The target is a type III secretion protein from Vibrio, or possibly one domain of it: MKAEINKSWVRFCCFPWELGHNSWYPDWMKELETPDLEVLSQLYITELSHYFGLTHPNVFSPPPLLVDYIHTRYTQPEKFDALSEQVLFQRSSYEMKSIESDWAFSFSKGLPSGLLLQACPEPQTALNHLTAYWLQTRFPVFWSHTRLLLPKAAAESPLPSTLSFCDKKINLFFLSLIKKVSTCYEYNR

The starting design is a 63-residue minibinder: SRRSRFARIRRAFRKLPGSNSPSSPEDIRRRREERKRYRQRLVQQARAQGNDEWVELLLEVLR

Here is the predicted structure of the unmutated complex.
């Protein structure tokens, strides 16, 4: 496992708000440039951890799939989002190579995209809710950190209880997606 | 400059709800000690896992 991947994970464990969605930030924090946010994080790690409601699980026995997911959020968030939308909804706000588009079409055939759009008509909102469901159910120990990656509304509002997803299929979706975005990271899990 | 950046950051942080502490030298020193103890607890957690690579990465990330 590359040191850069593990460094992303350690950085996320210490400063998850640095990768966080703006909806969690107070207004003054939204206006900070990245270098200033990084200095703030070092100086006020304790206060920010408390403000964002972090629990402190043992973060040094990480699930490999979650580590890879976090790494893609640091390195290729736009490609990850575009490919996710293409696979789930046959839509992309990002130009993709025809090989990636063909892969997304073939893989999409097994997913319950229609049921998801029925509950959440906006594709990006639907993807955020599915991602919240996956992170919360698959990695519940890390939810205090991973919820910050999502719009606050998606993290705080579960999908309707009438929706039933195959957890194995959802996990395979994210595994396959992370693997496709990150050609350098071919992990058995 | 580094001083100007820290001044901006201290001003921004004072707007965080629940952080109405005065900026006395004693408060600054206390926060520095709390940050040091927090860092030490994270390093201790990593050491308890018996993985020196995690400890090295943690020390690199926490400046």
């Amino acid at each position: 496992m590359k040191a850069e991947i593990n460094k992303s994970w350690v950085r996320f464990c210490c400063f998850p708000w640095e990768l966080g969605h703006n909806s969690w930030y107070p207004d003054w924090m939204k206006e900070l440039e990245t270098p200033d946010l990084e200095v703030l994080s070092q100086l006020y790690i304790t206060e920010l951890s408390h403000y964002f409601g972090l629990t402190h699980p043992n973060v040094f026995s990480p699930p490999p799939l979650l580590v890879d997911y976090i790494h893609t959020r640091y390195t290729q968030p736009e490609k990850f989002d575009a490919l996710s939308e293409q696979v789930l909804f046959q839509r992309s706000s990002y130009e993709m190579k025809s090989i990636e588009s063909d892969w997304a079409f073939s893989f999409s055939k097994g997913l319950p995209s229609g049921l998801l759009l029925q509950a959440c008509p906006e594709p990006q909102t639907a993807l955020n809710h599915l991602t919240a469901y996956w992170l919360q159910t698959r990695f519940p120990v890390f939810w205090s950190h991973t919820r910050l990656l999502l719009p606050k509304a998606a993290a705080e509002s579960p999908l309707p209880s009438t929706l039933s997803f195959c957890d194995k299929k959802i996990n395979l979706f994210f595994l396959s997606l992370i693997k496709k975005v990150s050609t350098c990271y071919e992990y058995n899990r | 400059s580094r001083r100007s950046r820290f001044a901006r950051i201290r001003r921004a942080f004072r707007k965080l709800p629940g952080s109405n502490s005065p900026s006395s030298p004693e408060d600054i020193r206390r926060r520095r000690e709390e940050r040091k103890r927090y860092r030490q607890r994270l390093v201790q957690q990593a050491r308890a896992q018996g993985n020196d690579e995690w400890v090295e990465l943690l020390l690199e990330v926490l400046r």

Every verdict on binding here comes from a calculation on a predicted structure, and nothing is measured.

Three binder helices share the site. Helix 1 lies along target Trp28, Val39, Leu40, Tyr44, Glu47 and Tyr51, and its Arg5 and Arg8 form salt bridges with target Asp36. Helix 2 runs from target Leu43 and Ile45 to a loop bearing Phe60. Helix 3 and the binder's tail meet that same Phe60, the target helix from Asn6 to Cys14, and target Phe15 and Gln42. Each mutant is made from the best design so far, the incumbent, and compared with it.

The first mutant combines Leu42Ala in helix 2 with Leu58Val in helix 3, and it ranks better. Binder Leu42 only grazes target Cys14 and Phe60, and alanine keeps just the light touch on Phe60. Binder Leu58 rests on target Val10, which valine scarcely reaches. Reduced contact does not explain the gain, although smaller side chains might let the helices settle more comfortably. Both mutations are carried forward.

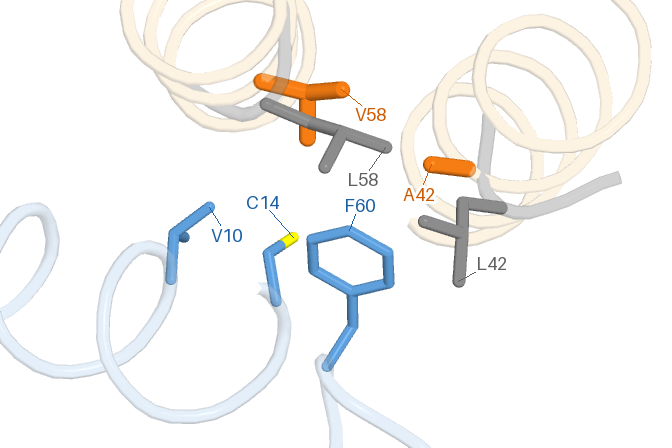
Leu58Val and Leu42Ala are shown with target Val10, Cys14 and Phe60, with old side chains in gray, new ones in orange and target residues in blue. The close-ups each come from a single predicted structure, whose polar contacts are dashed; the discussion ignores those that don't recur across predictions.

Phe13Ser in helix 1, together with Glu60Met in helix 3, leaves the ranking about the same. The binder's phenylalanine covers target Leu40, Tyr44, Glu47 and Leu48, whereas serine meets only Tyr44, to which it hydrogen bonds. Methionine stays against target Lys7 but cannot make the glutamate's salt bridge. The new hydrogen bond may offset some of these losses. The incumbent stays.

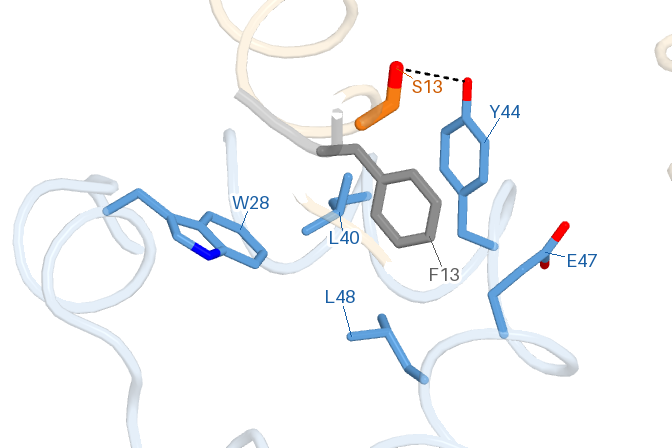
Phe13Ser is shown with target Trp28, Leu40, Tyr44, Glu47 and Leu48.

With Ile9Val in helix 1 and Glu34Lys in helix 2, predicted affinity increases. Valine preserves the isoleucine's contacts with target Asp36, Val39 and Leu40. Binder Glu34 sits close to target Glu47, another negative charge, while the lysine lies against target Thr46. Relief of that repulsion is a plausible cause, though neither mutation is tested alone. Both enter the incumbent.

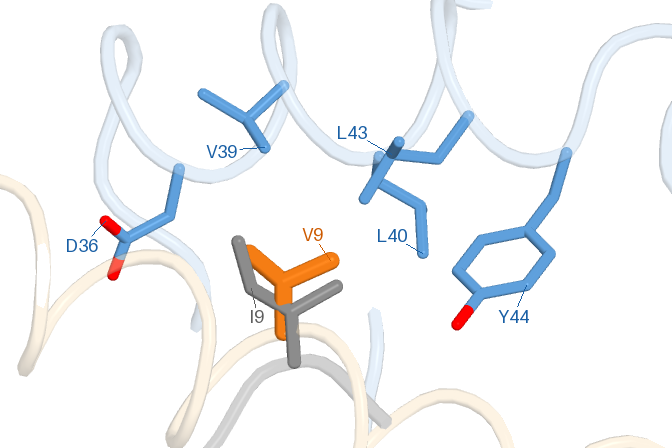
Ile9Val appears beside target Asp36, Val39, Leu40, Leu43 and Tyr44.

The pairing of Leu16Ile in helix 1 and Gln45Met in helix 2 ranks worse. Isoleucine keeps target Trp28 and Tyr51 and adds Leu48, and methionine extends from target Phe60 to Pro57 and Asn58. Elsewhere, however, binder Phe13 loses target Leu40 and binder Lys34 loses target Thr46. The local gains may come at the expense of the wider fit, and the pair is dropped.

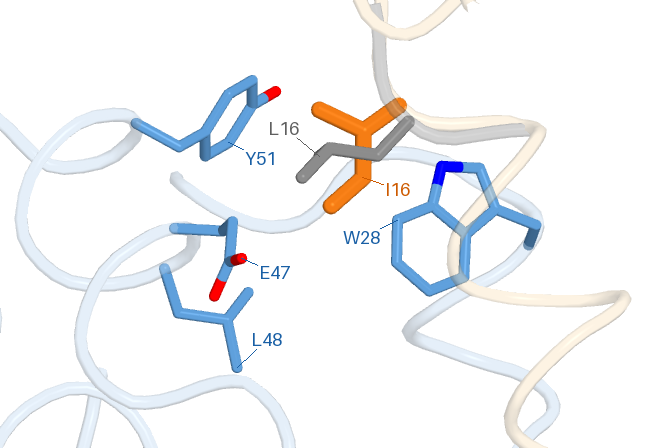
Leu16Ile is drawn with target Trp28, Glu47, Leu48 and Tyr51.

Arg31Met, alone in helix 2, makes little difference to the ranking. The arginine lies against target Tyr44 and forms a salt bridge with Glu47, and methionine retains only Tyr44. Either the bridge is worth little, as is common for charges exposed to water, or a new hydrogen bond from binder Gln49 to target Ser61 compensates. The binder keeps Arg31.

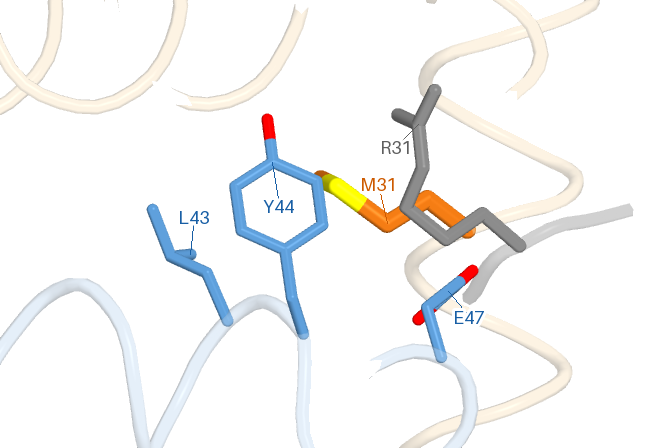
Arg31Met is shown with target Leu43, Tyr44 and Glu47.

The adjacent helix 2 mutations Lys34Arg and Arg35Tyr rank level with the incumbent. The new arginine trades target Thr46 for a salt bridge with Glu47 and a hydrogen bond to the Leu43 backbone. Tyrosine gives up the old arginine's hydrogen bonds to target Gln42 and instead leans on Phe15, Gln42 and Ile45. Meanwhile binder Val61 loses target Cys14 and Phe15. The exchanges appear to cancel, and neither mutation is kept.

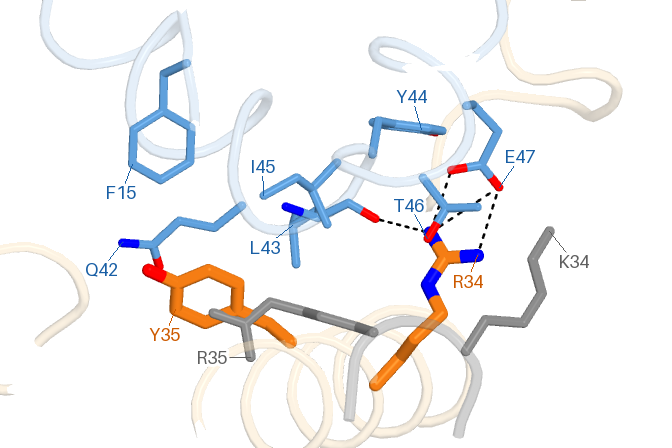
Arg35Tyr and Lys34Arg appear with target Phe15 and the stretch from Gln42 to Glu47.

Pro17Gln, in helix 1, is favored by the calculation. The proline touches target Tyr51, but glutamine finds no lasting partner, and binder Phe13 also loses target Leu40. The credit belongs to this single mutation, yet the contacts do not account for it. One possibility is that the helix benefits from a more flexible backbone with the amide hydrogen that proline lacks. Gln17 joins the incumbent.

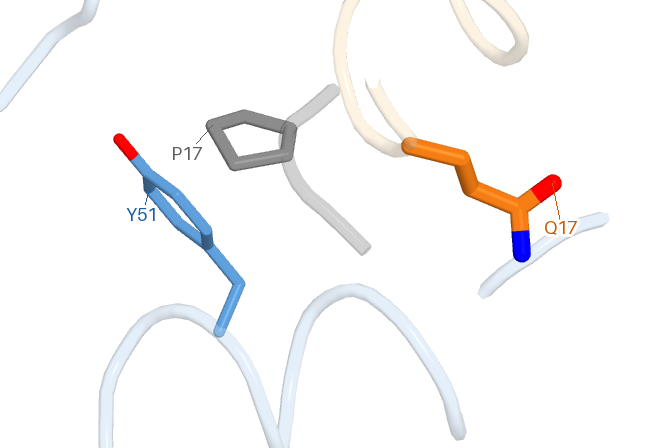
Pro17Gln is drawn beside target Tyr51.

At the binder's C terminus, Arg63Lys leaves predicted affinity essentially unchanged. Both residues hydrogen bond to target Gln42 through their own backbone, so swapping one long, positive side chain for another can preserve the bond. Lysine also rests against Gln42, to no evident benefit, and the binder retains Arg63.

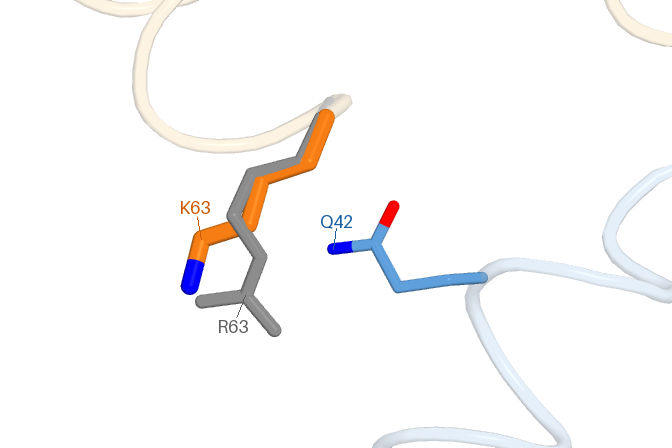
Arg63Lys is shown next to target Gln42.

A mutant carrying Arg31Ala in helix 2 and Trp54Leu in helix 3 ranks about the same. Alanine keeps target Tyr44 and loses Glu47, which now forms a salt bridge with binder Lys34. The tryptophan spans target Asn6, Trp9, Val10, Phe60 and Pro62, while leucine reaches only Val59. The contacts do not readily explain why so broad a loss is tolerated. The incumbent is unchanged.

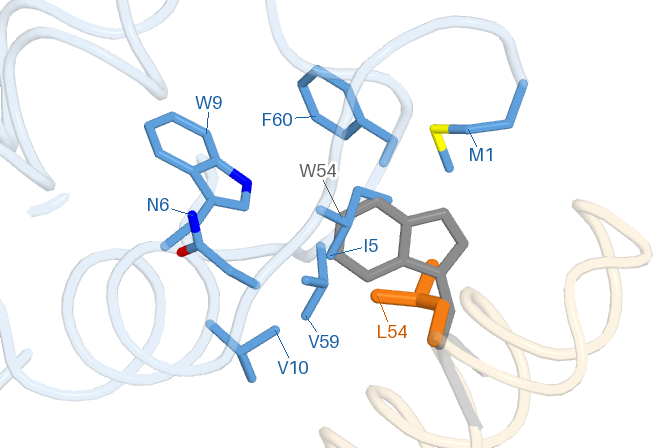
Trp54Leu appears with target Met1, Ile5, Asn6, Trp9, Val10, Val59 and Phe60.

When Arg35Leu in helix 2 accompanies Arg63Ser in the tail, predicted affinity decreases sharply. Both arginines hydrogen bond to target Gln42. Leucine touches that residue but has no polar group to bond with it, and serine hardly reaches it. Since the earlier Arg35Tyr mutant holds level with binder Arg63 intact, losing both sets of bonds at once may be the problem. The mutant is discarded.

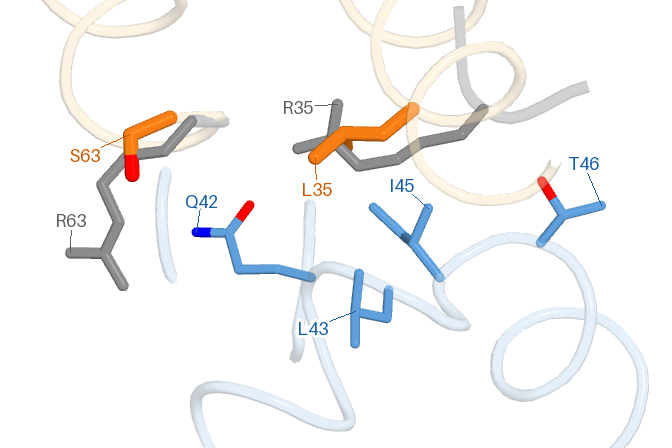
Arg35Leu and Arg63Ser are drawn with target Gln42, Leu43, Ile45 and Thr46.

Lys15Leu in helix 1 with Leu62Phe in the tail is disfavored by the calculation. Binder position 15 contacts target Trp28 either way. Phenylalanine keeps target Cys14 and Phe15 and adds Ile45, but binder Ala46, Trp54 and Val58 all lose target Phe60. The larger ring may shift the helices away from that residue, though its effect is not isolated. Neither mutation is retained.

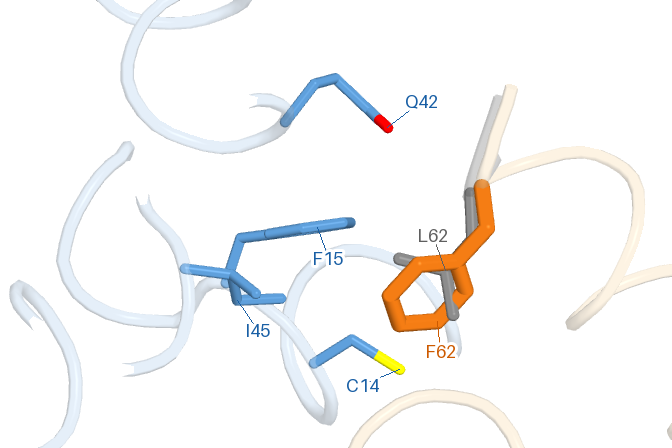
Leu62Phe is shown with target Cys14, Phe15, Gln42 and Ile45.

Combining Phe13Trp in helix 1 with Ala46Asp in helix 2 gives a mutant that ranks far worse. Tryptophan adds target Trp28 and Leu40 to the phenylalanine's Tyr44 and Glu47, but binder Val9, Lys15 and Leu16 lose contacts, which suggests crowding. Aspartate replaces a methyl group with a charged side chain against target Phe60, where shedding water would be costly. Either could be responsible, and both are dropped.

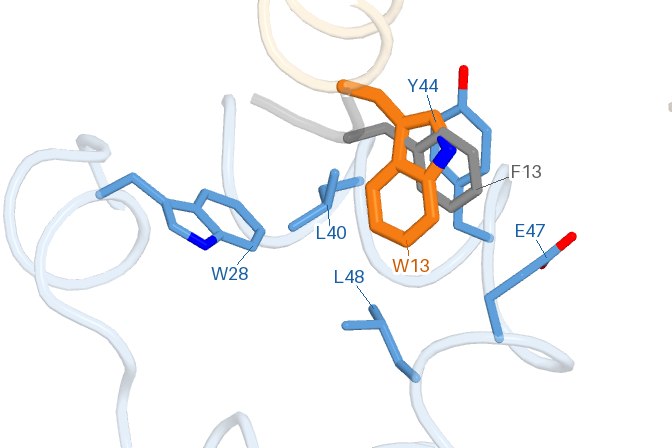
Phe13Trp appears with target Trp28, Leu40, Tyr44, Glu47 and Leu48.

Phe13Leu, on its own, ranks worse. Leucine holds target Tyr44 but loses Glu47, and binder Ala46 parts from target Phe60. Phenylalanine is thus preferred to leucine here and stays. Size alone is an unlikely reason, because the earlier serine mutant holds level, albeit with a hydrogen bond that leucine cannot make and a second mutation.

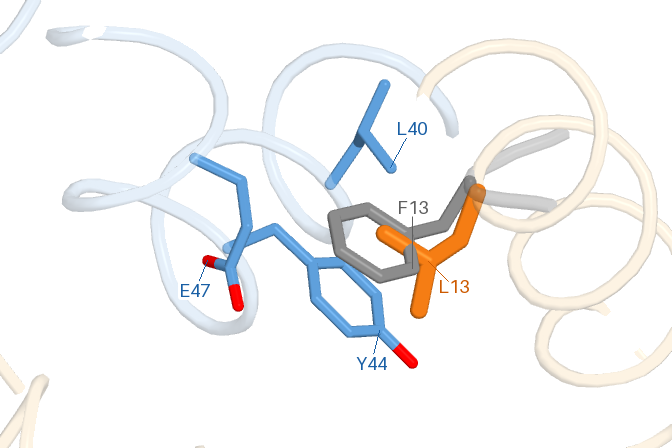
Phe13Leu is drawn with target Leu40, Tyr44 and Glu47.

The calculation is indifferent to Arg5Met in helix 1 paired with Gln49Val in helix 2. Methionine keeps target Val39 but gives up the arginine's contact with Pro35 and its salt bridge with Asp36. Valine, like glutamine, lies against target Phe60. Binder Arg8 still pairs with target Asp36, which may make the other bridge dispensable. The incumbent remains.

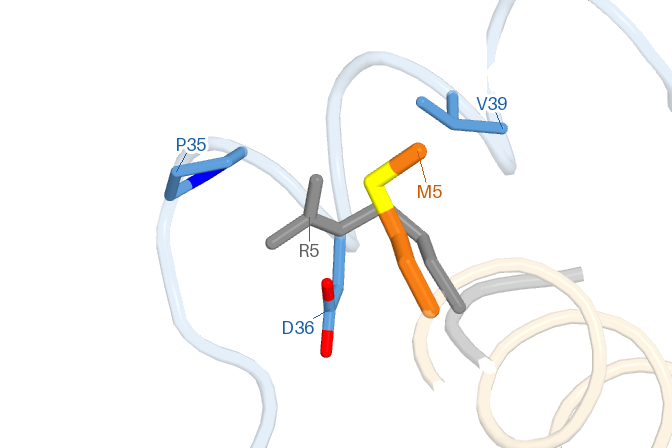
Arg5Met is shown with target Pro35, Asp36 and Val39.

Leu16Met in helix 1 and Tyr38Phe in helix 2 together increase predicted affinity. Methionine keeps target Trp28 and Tyr51 and also reaches Glu47 and Leu48. Its flexible, unbranched chain may fit this patch better than leucine or isoleucine does. Phenylalanine preserves the tyrosine's contacts with target Ile45 and Thr46, so these do not require the hydroxyl. The gain belongs to the pair, and both are carried forward.

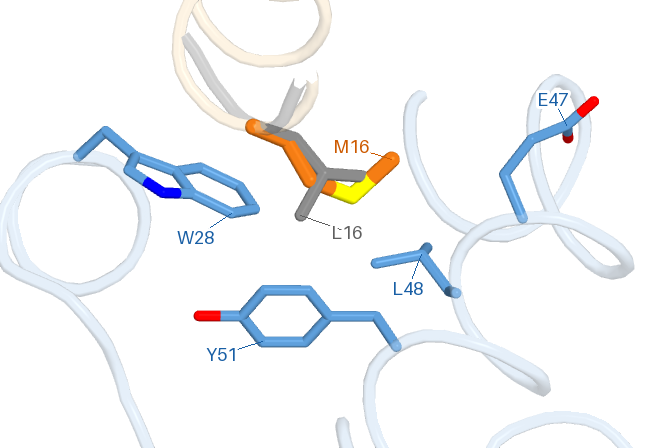
Leu16Met appears with target Trp28, Glu47, Leu48 and Tyr51.

Lys34Ile with Phe38Arg, both in helix 2, is strongly disfavored by the calculation. Isoleucine loses the lysine's contact with target Thr46 and finds no steady replacement. Arginine still meets target Ile45 and even hydrogen bonds to Thr46, but it puts a charge beside a nonpolar side chain that an aromatic ring probably suits better. Either mutation may contribute, and neither is kept.

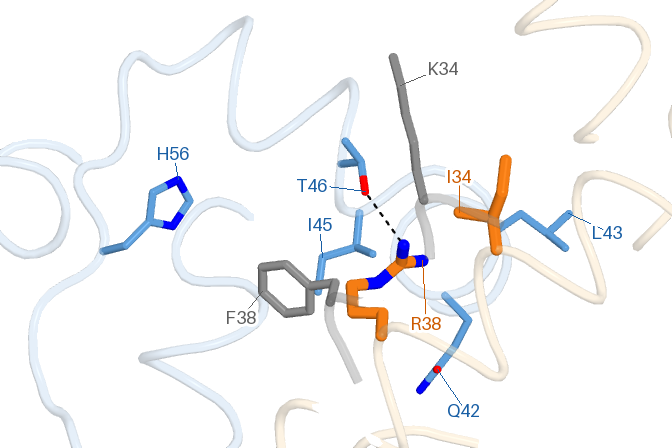
Phe38Arg and Lys34Ile are drawn with target Gln42, Leu43, Ile45, Thr46 and His56.

With Val9Tyr in helix 1 and Val58Ile in helix 3, the design ranks far worse. Binder Val9 nestles among target Asp36, Val39, Leu40 and Tyr44. Tyrosine reaches Leu32 and hydrogen bonds to Asp36 but abandons the rest of that pocket, and binder Arg5 and Ala12 lose contacts too. Binder position 58 touches target Phe60 either way, so the bulky tyrosine is the likelier cause. Both valines stay.

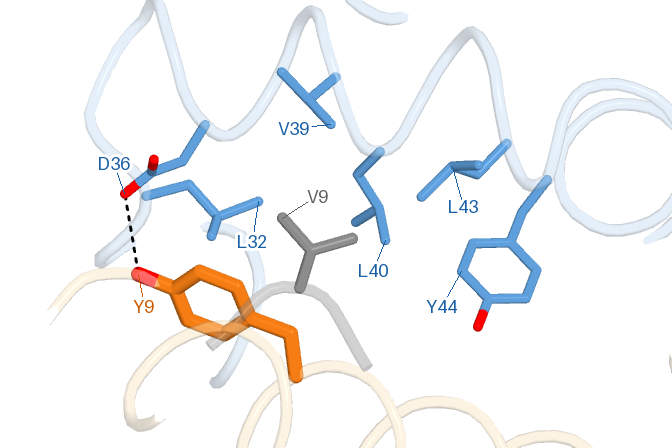
Val9Tyr is shown with target Leu32, Asp36, Val39, Leu40, Leu43 and Tyr44.

Arg8Ser in helix 1 and Leu57Asn in helix 3 bring a large decrease in predicted affinity. Serine loses the salt bridge with target Asp36 and only brushes that residue. Asparagine keeps the leucine's contacts with target Asn6 and Val10, loses Lys7, and sets a polar amide against the nonpolar valine. Both changes plausibly cost something, and the mutant is discarded.

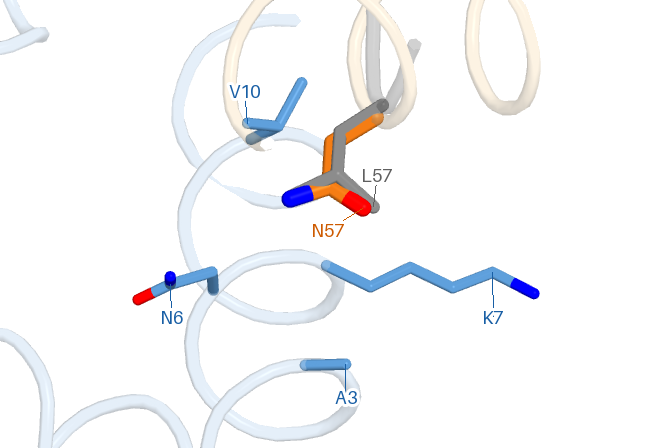
Leu57Asn appears with target Ala3, Asn6, Lys7 and Val10.

The best design overall is the incumbent established by Leu16Met and Tyr38Phe: SRRSRFARVRRAFRKMQGSNSPSSPEDIRRRREKRKRFRQRAVQQARAQGNDEWVELVLEVLR

It carries Ile9Val, Leu16Met, Pro17Gln, Glu34Lys, Tyr38Phe, Leu42Ala and Leu58Val. It ranks far better than the starting design, and its interface is predicted with confidence.

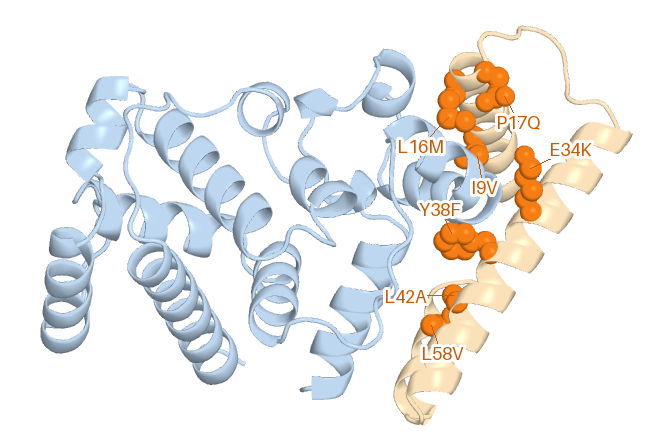
The whole final complex shows the target in pale blue and the binder in pale orange, with side chains that differ from the start as orange spheres.

Against this target, the predictions favor well-fitted nonpolar side chains supported by a few polar anchors, though most of the evidence comes from paired mutations. On binder helix 1, they favor a compact valine at position 9 against target Val39 and Leu40, phenylalanine at 13 against target Tyr44, and methionine at 16 between target Trp28 and Tyr51. Glutamine is preferred to proline at 17. On helix 2, they favor lysine over glutamate at 34, near target Glu47, and an aromatic ring at 38 against target Ile45. Near target Phe60, small nonpolar residues do well at binder positions 42, 46 and 58, and binder Leu57 covers target Val10.

The polar contacts that appear worth preserving are the salt bridge from binder Arg8 to target Asp36 and the hydrogen bonds from binder positions 35 and 63 to target Gln42. Binder positions 5, 31, 49, 54 and 60 tolerate the substitutions tried. The predictions disfavor designs with leucine at binder position 13, larger rings at 9, 13 or 62, a charge at 38 or 46, or a polar residue at 57, even when the new side chain gains contacts of its own.